A phenylalanine on a helix of the target, a bacterial DUF190 domain-containing protein, sits amid a largely hydrophobic site formed by helices and neighboring strands. The binder is a nanobody, numbered sequentially along its chain. All structures here are computer models, and all outcomes are predictions drawn from them, not measurements.

The target sequence is: MDVYHIWCDLQLGSSDVEFADAVRAYLGRLAEDGRIAGHRLTRRKLGLGPRTLGEFQIEIDVEELAQLDRAFGEVSRREAPIESLHHAVNRHAARVEFALYRDFPDPGRVRGSERF

The starting nanobody is: QVQLQESGGGLVQAGGSLRLSCAASGSSSIFNLMGWYRQAPGKQRELVAHSSNDGGTDYADSVKGRFTISRDNAKNTVYLQMNSLKPEDTAVYYCNALLIRSMFDIHLYWGQGTQVTVSS

A model of the two together, with the target as the first chain:
């Protein structure tokens, strides 16, 4: 499983609960349609963490890199409900950073096969 | 429109070297990821190497120590130096590039491929 991580702040004057509702509606619909494997939204706790990362983090699970392209390419092809949900998230976000991670251990790391 | 153009493929003797290049046109943006896949006849397309825009690299186990990826962000070009070539490296080599313009604006581009043939 690959994980696409997004960090962002909210635009000045944006509602945090409206942002969370928009994220859930958008990514929930993509997951329901089988376009992504999972999603999660988290928020910085107690101010702890590097200030170079945004206050909110979104995690998006995909099977492979090409799934990200297909999921967001198909969404942007003017499917009315999905395009509106996409816009509802994007209008709140500022200072966006992203990274791609994969599951670890990967399938090649088999426990109990170590020899000394 | 973004277009990726590979060059540098050809026929080479086992133990030889080739250098592949892939130039991107149609975008002034620096790609987040550029890399190489290959597909041999009757096989699935497989990852060879990737290079991120901040200098990170990743290689398939079958090419580690023999192949080196590099990129020139000013030219939007990625290179694959292939040394100690073996007949099993024979394949069509495809360049790819990932562009993330915003958090939900993600594009993956592919080149048309360049043939590499390694003779015994």
């Amino acid at each position: 499983m690959d994980v696409y991580h997004i960090w962002c702040d909210l635009q000045l004057g944006s509602s945090d609960v409206e942002f969370a509702d928009a994220v859930r509606a958008y990514l929930g619909r993509l997951a329901e349609d089988g376009r992504i494997a999972g999603h999660r939204l988290t928020r910085r706790k107690l101010g702890l963490g590097p200030r170079t990362l945004g206050e909110f983090q979104i995690e998006i699970d995909v099977e492979e890199l090409a799934q990200l392209d297909r999921a967001f390419g198909e969404v942007s092809r003017r499917e009315a409900p999905i395009e509106s949900l996409h816009h509802a998230v994007n209008r709140h976000a500022a200072r966006v950073e992203f990274a791609l991670y994969r599951d670890f251990p990967d399938p090649g790391r088999v426990r109990g096969s170590e020899r000394f | 429109q973004v277009q990726l153009q590979e060059s540098g493929g050809g026929l080479v003797q086992a133990g030889g070297s080739l250098r592949l290049s892939c130039a991107a046109s149609g975008s002034s943006s620096i790609f987040n990821l550029m890399g190489w896949y290959r597909q041999a006849p009757g096989k699935q397309r497989e990852l060879v190497a990737h290079s991120s825009n901040d200098g990170g690299t990743d290689y398939a186990d079958s090419v580690k120590g023999r192949f080196t990826i590099s990129r020139d962000n000013a030219k939007n070009t990625v290179y694959l130096q292939m040394n100690s070539l073996k007949p099993e490296d024979t394949a069509v080599y495809y360049c790819n590039a990932l562009l993330i313009r915003s958090m939900f604006d993600i594009h993956l581009y592919w080149g048309q491929g360049t043939q590499v043939t390694v003779s015994s």

That phenylalanine is the target's F72, and the nanobody reaches it with CDR3. Binder F104 fills a pocket lined by target I6, Y26, L27, I60, F72, H86 and V89. Binder M103 lies against target I6, V89, N90, A93 and V96, with a backbone hydrogen bond to target Y4. Binder I106 meets target Y4, L68 and F72, while binder L108 rests on target L65, A66 and D69 and forms a backbone hydrogen bond to D69. Binder L98 and I100 touch target L65 and F98, respectively. Every substitution is in the binder, and each mutant is compared with its parent, the best design so far.

How should the mutant with M103I, F104L and I106V rank against the parent in predicted binding? Far below it. The model cannot place it reliably on the target, so its contacts are unknown. All the substitutions keep hydrophobic character but reshape the heart of the CDR3 interface. Greasiness alone seems insufficient, though no single change can be blamed.

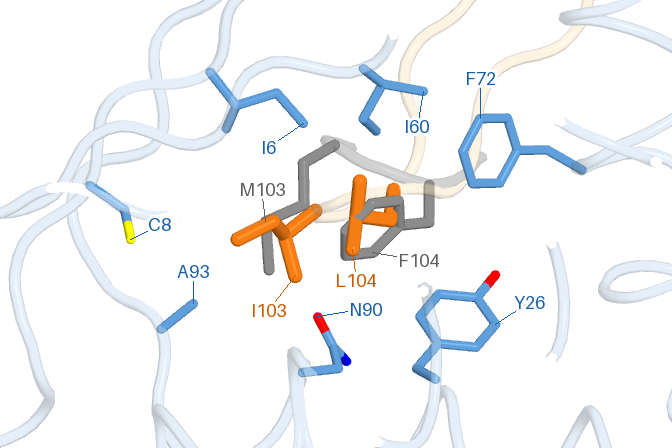
F104L and M103I near target I6, Y26, F72 and A93, with old side chains in gray, new ones in orange and target residues in blue. Throughout, dashed lines are the polar contacts of just the one model drawn; the discussion ignores those that don't recur across predictions.

How does predicted binding shift, if at all, with I100K, F104P and I106V? It shifts sharply downward, and no dependable complex emerges. Lysine brings a charge where isoleucine lay on target F98, while proline removes the pocket's aromatic ring and constrains the loop backbone. Either could be costly, and valine's share is unknown.

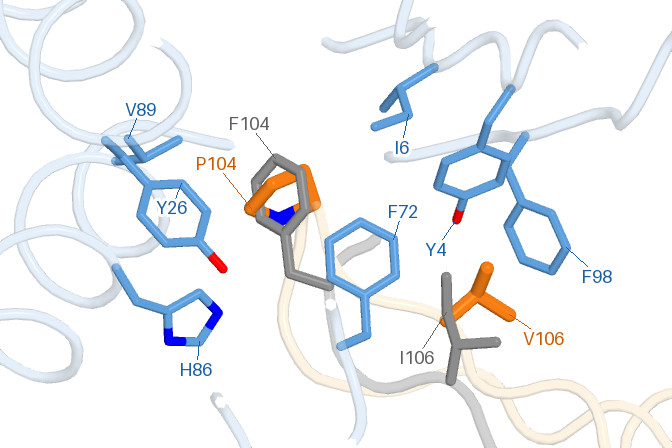
F104P and I106V beside target Y4, Y26, F72 and V89.

What binding outcome is expected for M103L? Impaired binding, with the nanobody's position left uncertain. Methionine's unbranched, flexible chain stretches between target I6 on a strand and V89, A93 and V96. Leucine is similarly hydrophobic but shorter and forked, so the likely problem is shape.

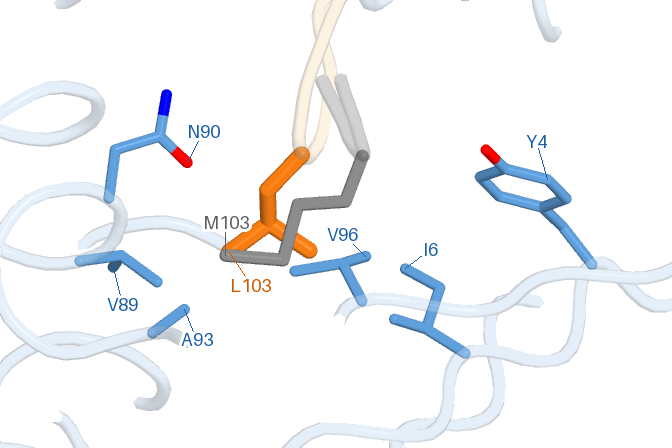
M103L among target Y4, I6, V89, A93 and V96.

What does F104I do to computed affinity? It lowers it greatly. Phenylalanine reaches target I6, L27 and I60 as well as Y26 and F72, whereas the mutant finds no convincing way to dock. Isoleucine is smaller and branches right beside the backbone, which may suit neither the pocket nor the loop's conformation.

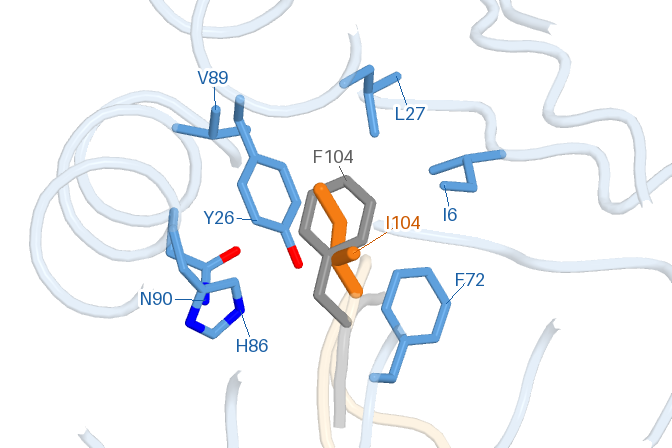
F104I surrounded by target I6, Y26, F72, H86 and V89.

Would L33Y, I100L and L108E make a stronger or a weaker candidate? Weaker, the prediction says, and its placement is unresolved. Binder L33, in CDR1, only grazes target L65, and I100L is a conservative swap against target F98. Glutamate at 108 is the natural suspect, since it trades hydrophobic packing for a negative charge near target D69, but it is not tested alone.

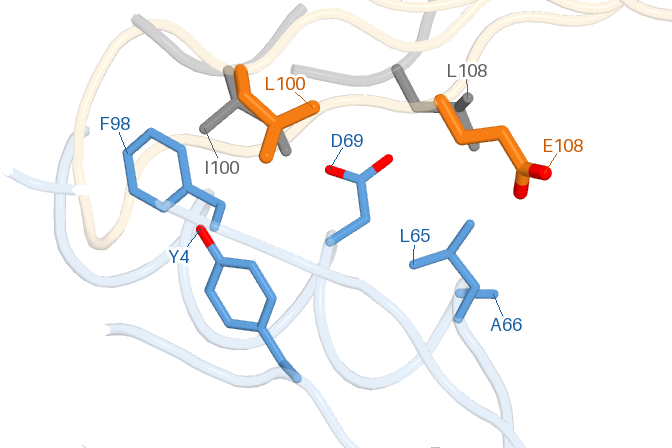
L108E and I100L near target L65, A66, D69 and F98.

Where does the mutant with L33I, I100V and F104H rank in modeled binding? Far below the parent, with no trustworthy arrangement of the two proteins. Histidine keeps a ring at 104 but brings polar nitrogens into a mostly nonpolar pocket. Valine also offers target F98 less surface, and the effects cannot be separated from each other or from L33I.

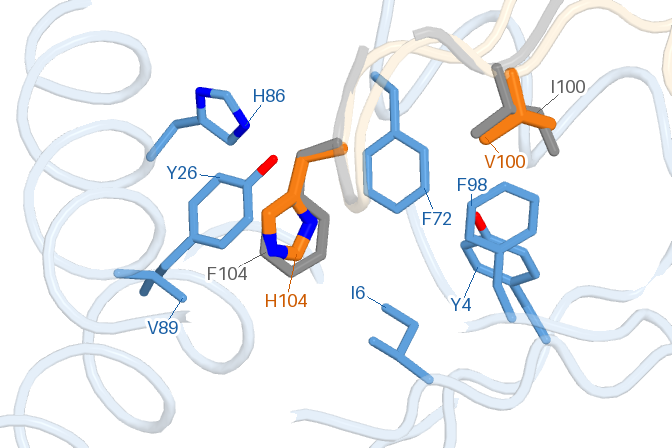
F104H and I100V alongside target Y26, F72, H86 and F98.

Which way does predicted binding move with F31I, I106V and L108W? Strongly upward, and this mutant becomes the parent. Position 31, in CDR1, has no lasting contact before or after. Valine at 106 still meets target Y4, L68 and F72, and tryptophan keeps leucine's partners, target L65, A66 and D69, including the backbone hydrogen bond. A broad ring may cover this helical surface better, but the partners are unchanged and the credit belongs to the set.

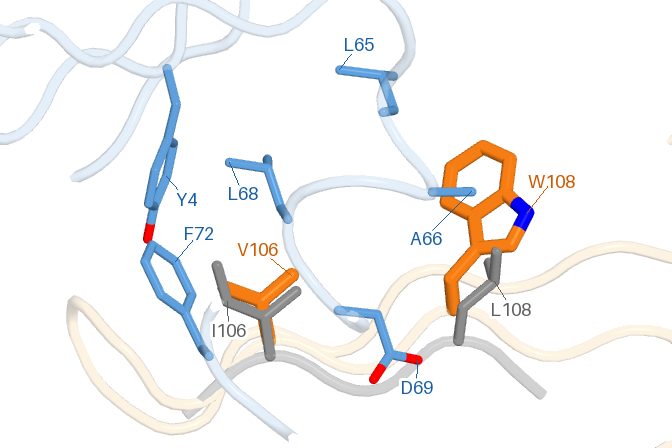
I106V and L108W against target Y4, L65, D69 and F72.

How would you describe the predicted outcome of N53S, F104L and W108Y? Essentially unchanged binding, so the parent stays. Leucine at 104 gives up target I6, L27 and I60, keeps Y26, F72, H86 and V89, and adds a backbone hydrogen bond to H86. Tyrosine at 108 stops packing on target D69 but retains the hydrogen bond. Binder M103 loses a contact it has with target F98 in the parent, and position 53, in CDR2, stays off the interface. Gains and losses may cancel.

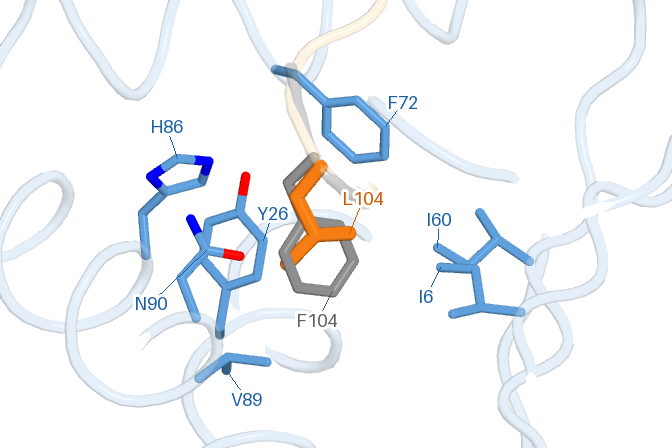
F104L amid target I6, Y26, F72, H86 and V89.

What do F104L and W108Y together do to expected affinity? They raise it, and both are carried forward. Leucine again trades some of phenylalanine's reach for the backbone hydrogen bond to target H86, while tyrosine now preserves all of tryptophan's contacts with target L65, A66 and D69. Neither substitution earns the credit alone. Only N53S separates this mutant from the previous one, so serine appears to offset the gain, perhaps indirectly. F104L also appears in the poorly ranked first mutant, which suggests that its neighbors matter.

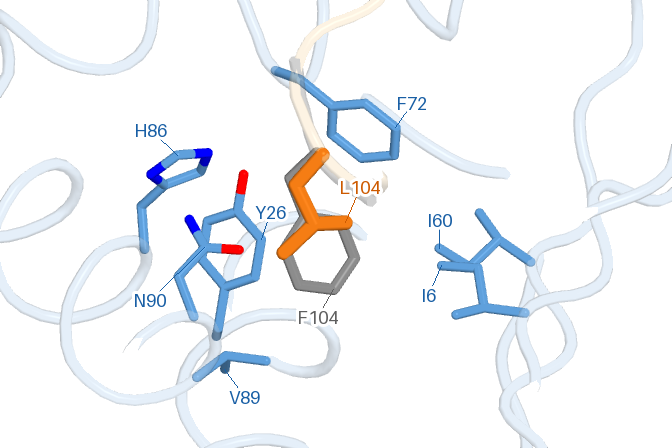
F104L with target Y26, I60, F72, H86 and V89.

Is the mutant with L98M, L104F and Y108W predicted to bind more strongly or more weakly? Much more weakly. Phenylalanine recovers the wider pocket contacts but loses the hydrogen bond to target H86, and tryptophan keeps the same partners. Methionine at binder position 98 presses on target L100, which leucine only brushes. Since the drop exceeds the gain being undone, L98M may add a cost of its own despite the closer contact.

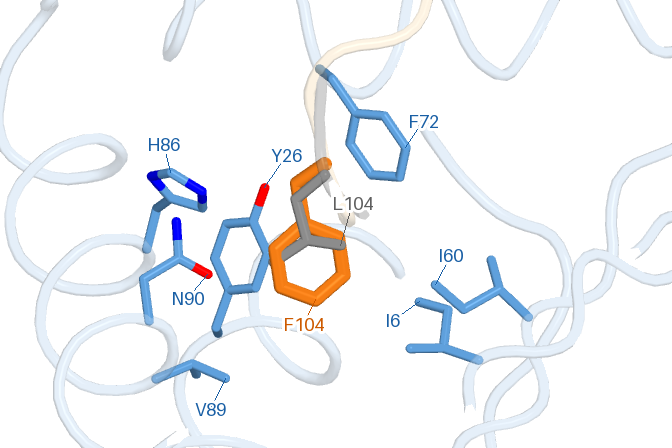
L104F among target I6, Y26, I60, F72 and H86.

How should N32D with L98F be ranked in computed binding? Far beneath the parent, and the model cannot settle on a complex. Binder N32, in CDR1, lightly touches target F98, as binder L98 does target L100. A charge beside an aromatic ring could be unwelcome, and so could extra bulk at the base of CDR3. Such light contacts do not reveal which matters.

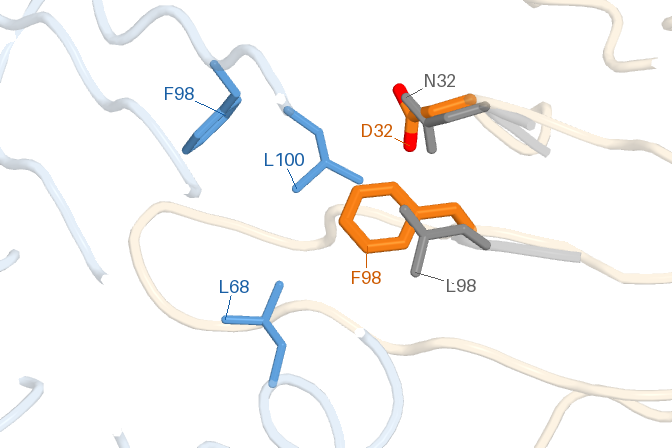
L98F and N32D near the target's L68, F98 and L100.

Does predicted binding shift with L99Q and Y108F? It falls steeply. The nanobody sits differently, with phenylalanine at 108 meeting target L65, L68 and D69 but losing A66 and the backbone hydrogen bond. Binder M103 loses its hydrogen bond to target Y4, and binder L104 and V106 stop packing on target H86 and L68, respectively. New contacts, from binder L104 to target I6 and binder H107 to target S76, evidently do not compensate. Position 99 has no stable target contact, yet it may support the loop, so tyrosine's missing hydroxyl is only one possible cause.

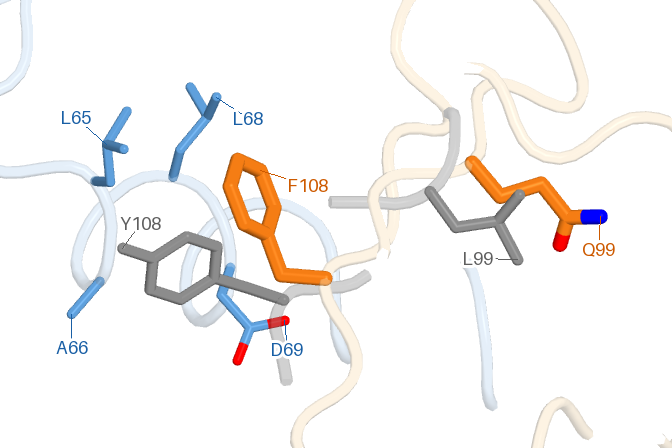
Y108F and L99Q, shown with target L65, A66, L68 and D69.

What outcome is modeled for N53D combined with L99Q and Y108F? Severely impaired binding, this time without a credible docked structure. Binder N53 makes no persistent contact in the parent. The other two substitutions already fare badly together, so all that can be said of aspartate is that it does not rescue them.

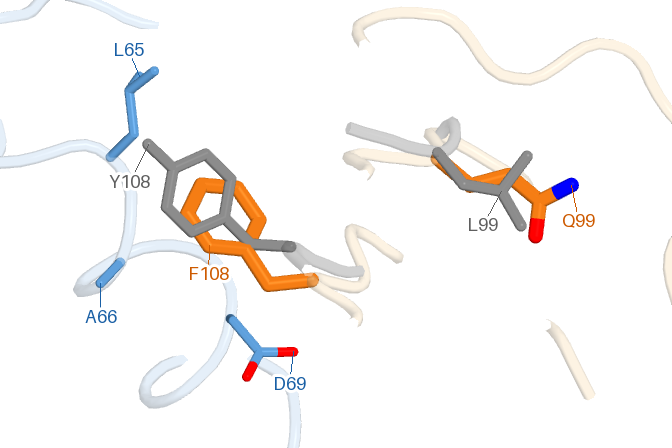
Y108F and L99Q, shown with target L65, A66 and D69.

What happens to predicted affinity with L98F and L104G? It drops a long way, and the binding geometry is unclear. Glycine removes the side chain that rests on target Y26, F72, H86 and V89, probably leaving a cavity and a floppier loop. L98F, next to target L100, again comes with another change, so its own cost remains unknown.

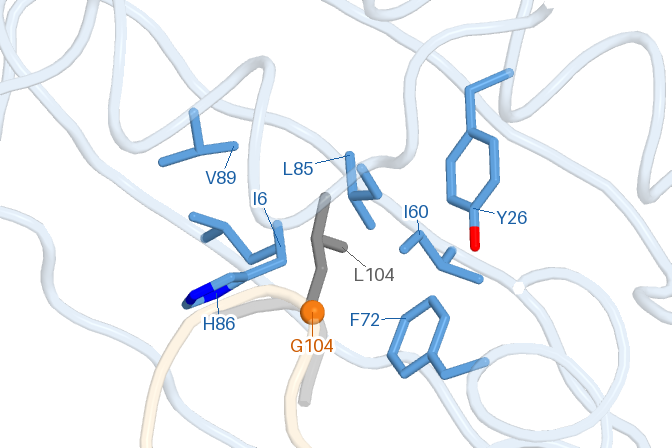
L104G within target Y26, F72, L85, H86 and V89.

Would I100V, L104I and D105N be expected to strengthen or weaken binding? To weaken it greatly, with no well-defined complex. Valine shortens the side chain facing target F98, and asparagine removes a charge from a residue that only skims target F72. Isoleucine at 104 echoes the poor result of F104I, hinting that the position of the branch matters, although the other changes could contribute.

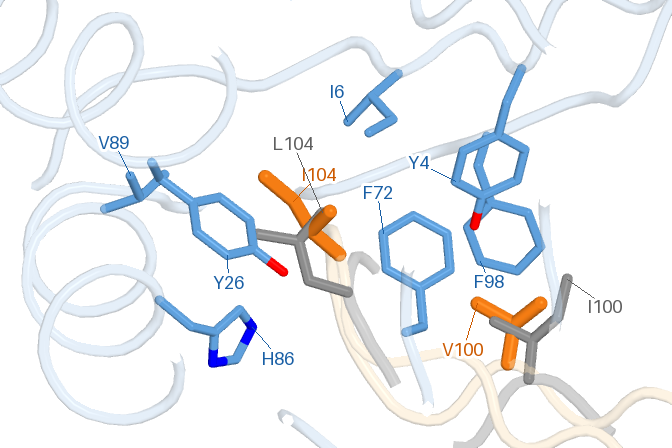
L104I and I100V beside target Y26, F72, H86 and F98.

How does V106M rank against the parent in predicted binding? Far lower, and its docking is uncertain. Valine fits among target Y4, L68 and F72, as isoleucine does in the starting design. Both are compact and branch next to the backbone, so the longer methionine may crowd this space or brace the loop less well.

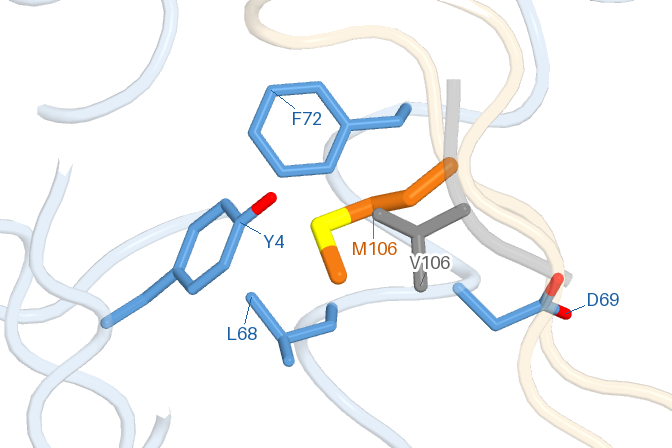
V106M between target Y4, L68, D69 and F72.

How is binding predicted to shift with D58A? It shifts upward, and this mutant becomes the parent. Neither aspartate nor alanine at this CDR2 position holds a contact with the target. The only new feature is that binder D61 comes close to target E114, a like-charge pairing that should not help. Removing a negative charge might ease the approach to that acidic residue, but the contacts do not explain the gain.

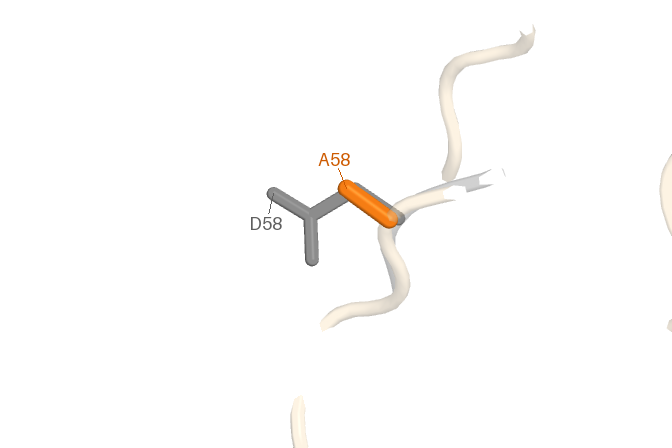
D58A, with no target residue near enough to be drawn.

What is the computed binding outcome of Y108L? Greatly impaired binding. Leucine keeps target L65, D69 and the backbone hydrogen bond but no longer reaches target A66. This lone substitution suggests that the helix is better covered by tyrosine's ring, and it fits the earlier gain when tryptophan replaces leucine alongside other changes.

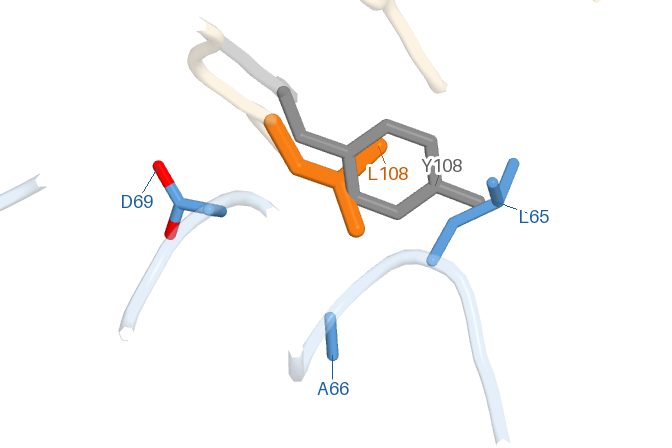
Y108L against target L65, A66 and D69.

The best design overall is the D58A mutant, which differs from the start by F31I, D58A, F104L, I106V and L108Y. It is predicted to bind far better than the start, and its interface is modeled with confidence.

Its sequence is: QVQLQESGGGLVQAGGSLRLSCAASGSSSIINLMGWYRQAPGKQRELVAHSSNDGGTAYADSVKGRFTISRDNAKNTVYLQMNSLKPEDTAVYYCNALLIRSMLDVHYYWGQGTQVTVSS

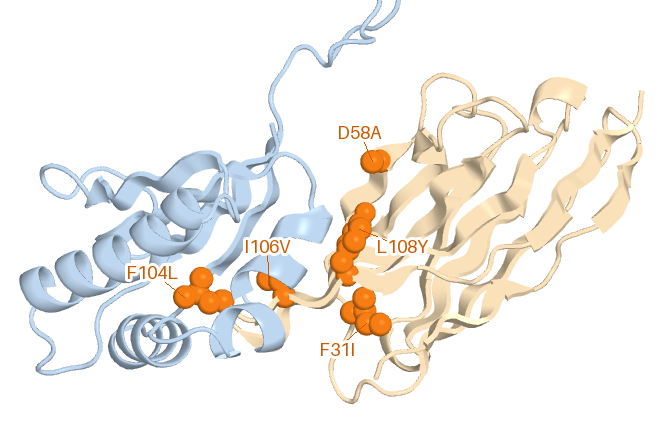
The final complex, with the target in pale blue, the binder in pale orange and side chains that differ from the start as orange spheres.

For this target, the predictions favor a closely fitted hydrophobic CDR3. Flexible methionine at 103 spans target I6, V89, A93 and V96. Leucine at 104, paired with tyrosine at 108, serves the pocket around target Y26, F72, H86 and V89, although phenylalanine also fits. Compact valine at 106 meets target Y4, L68 and F72, and tyrosine at 108, or tryptophan, covers target L65, A66 and D69. Backbone hydrogen bonds from binder 103, 104 and 108 to target Y4, H86 and D69 anchor the loop. Binder I100 lies on target Y4 and F98, while framework D61 and K64 form salt bridges with target R109 and E114, respectively. Away from the contacts, alanine is preferred to aspartate at 58.

The predictions argue most directly against leucine at 103 or 108, isoleucine at 104 and methionine at 106. With less certainty, because the changes come in combinations, they disfavor glycine, proline or histidine at 104, charges at 100 or 108, larger residues at 98, and glutamine at 99 paired with phenylalanine at 108.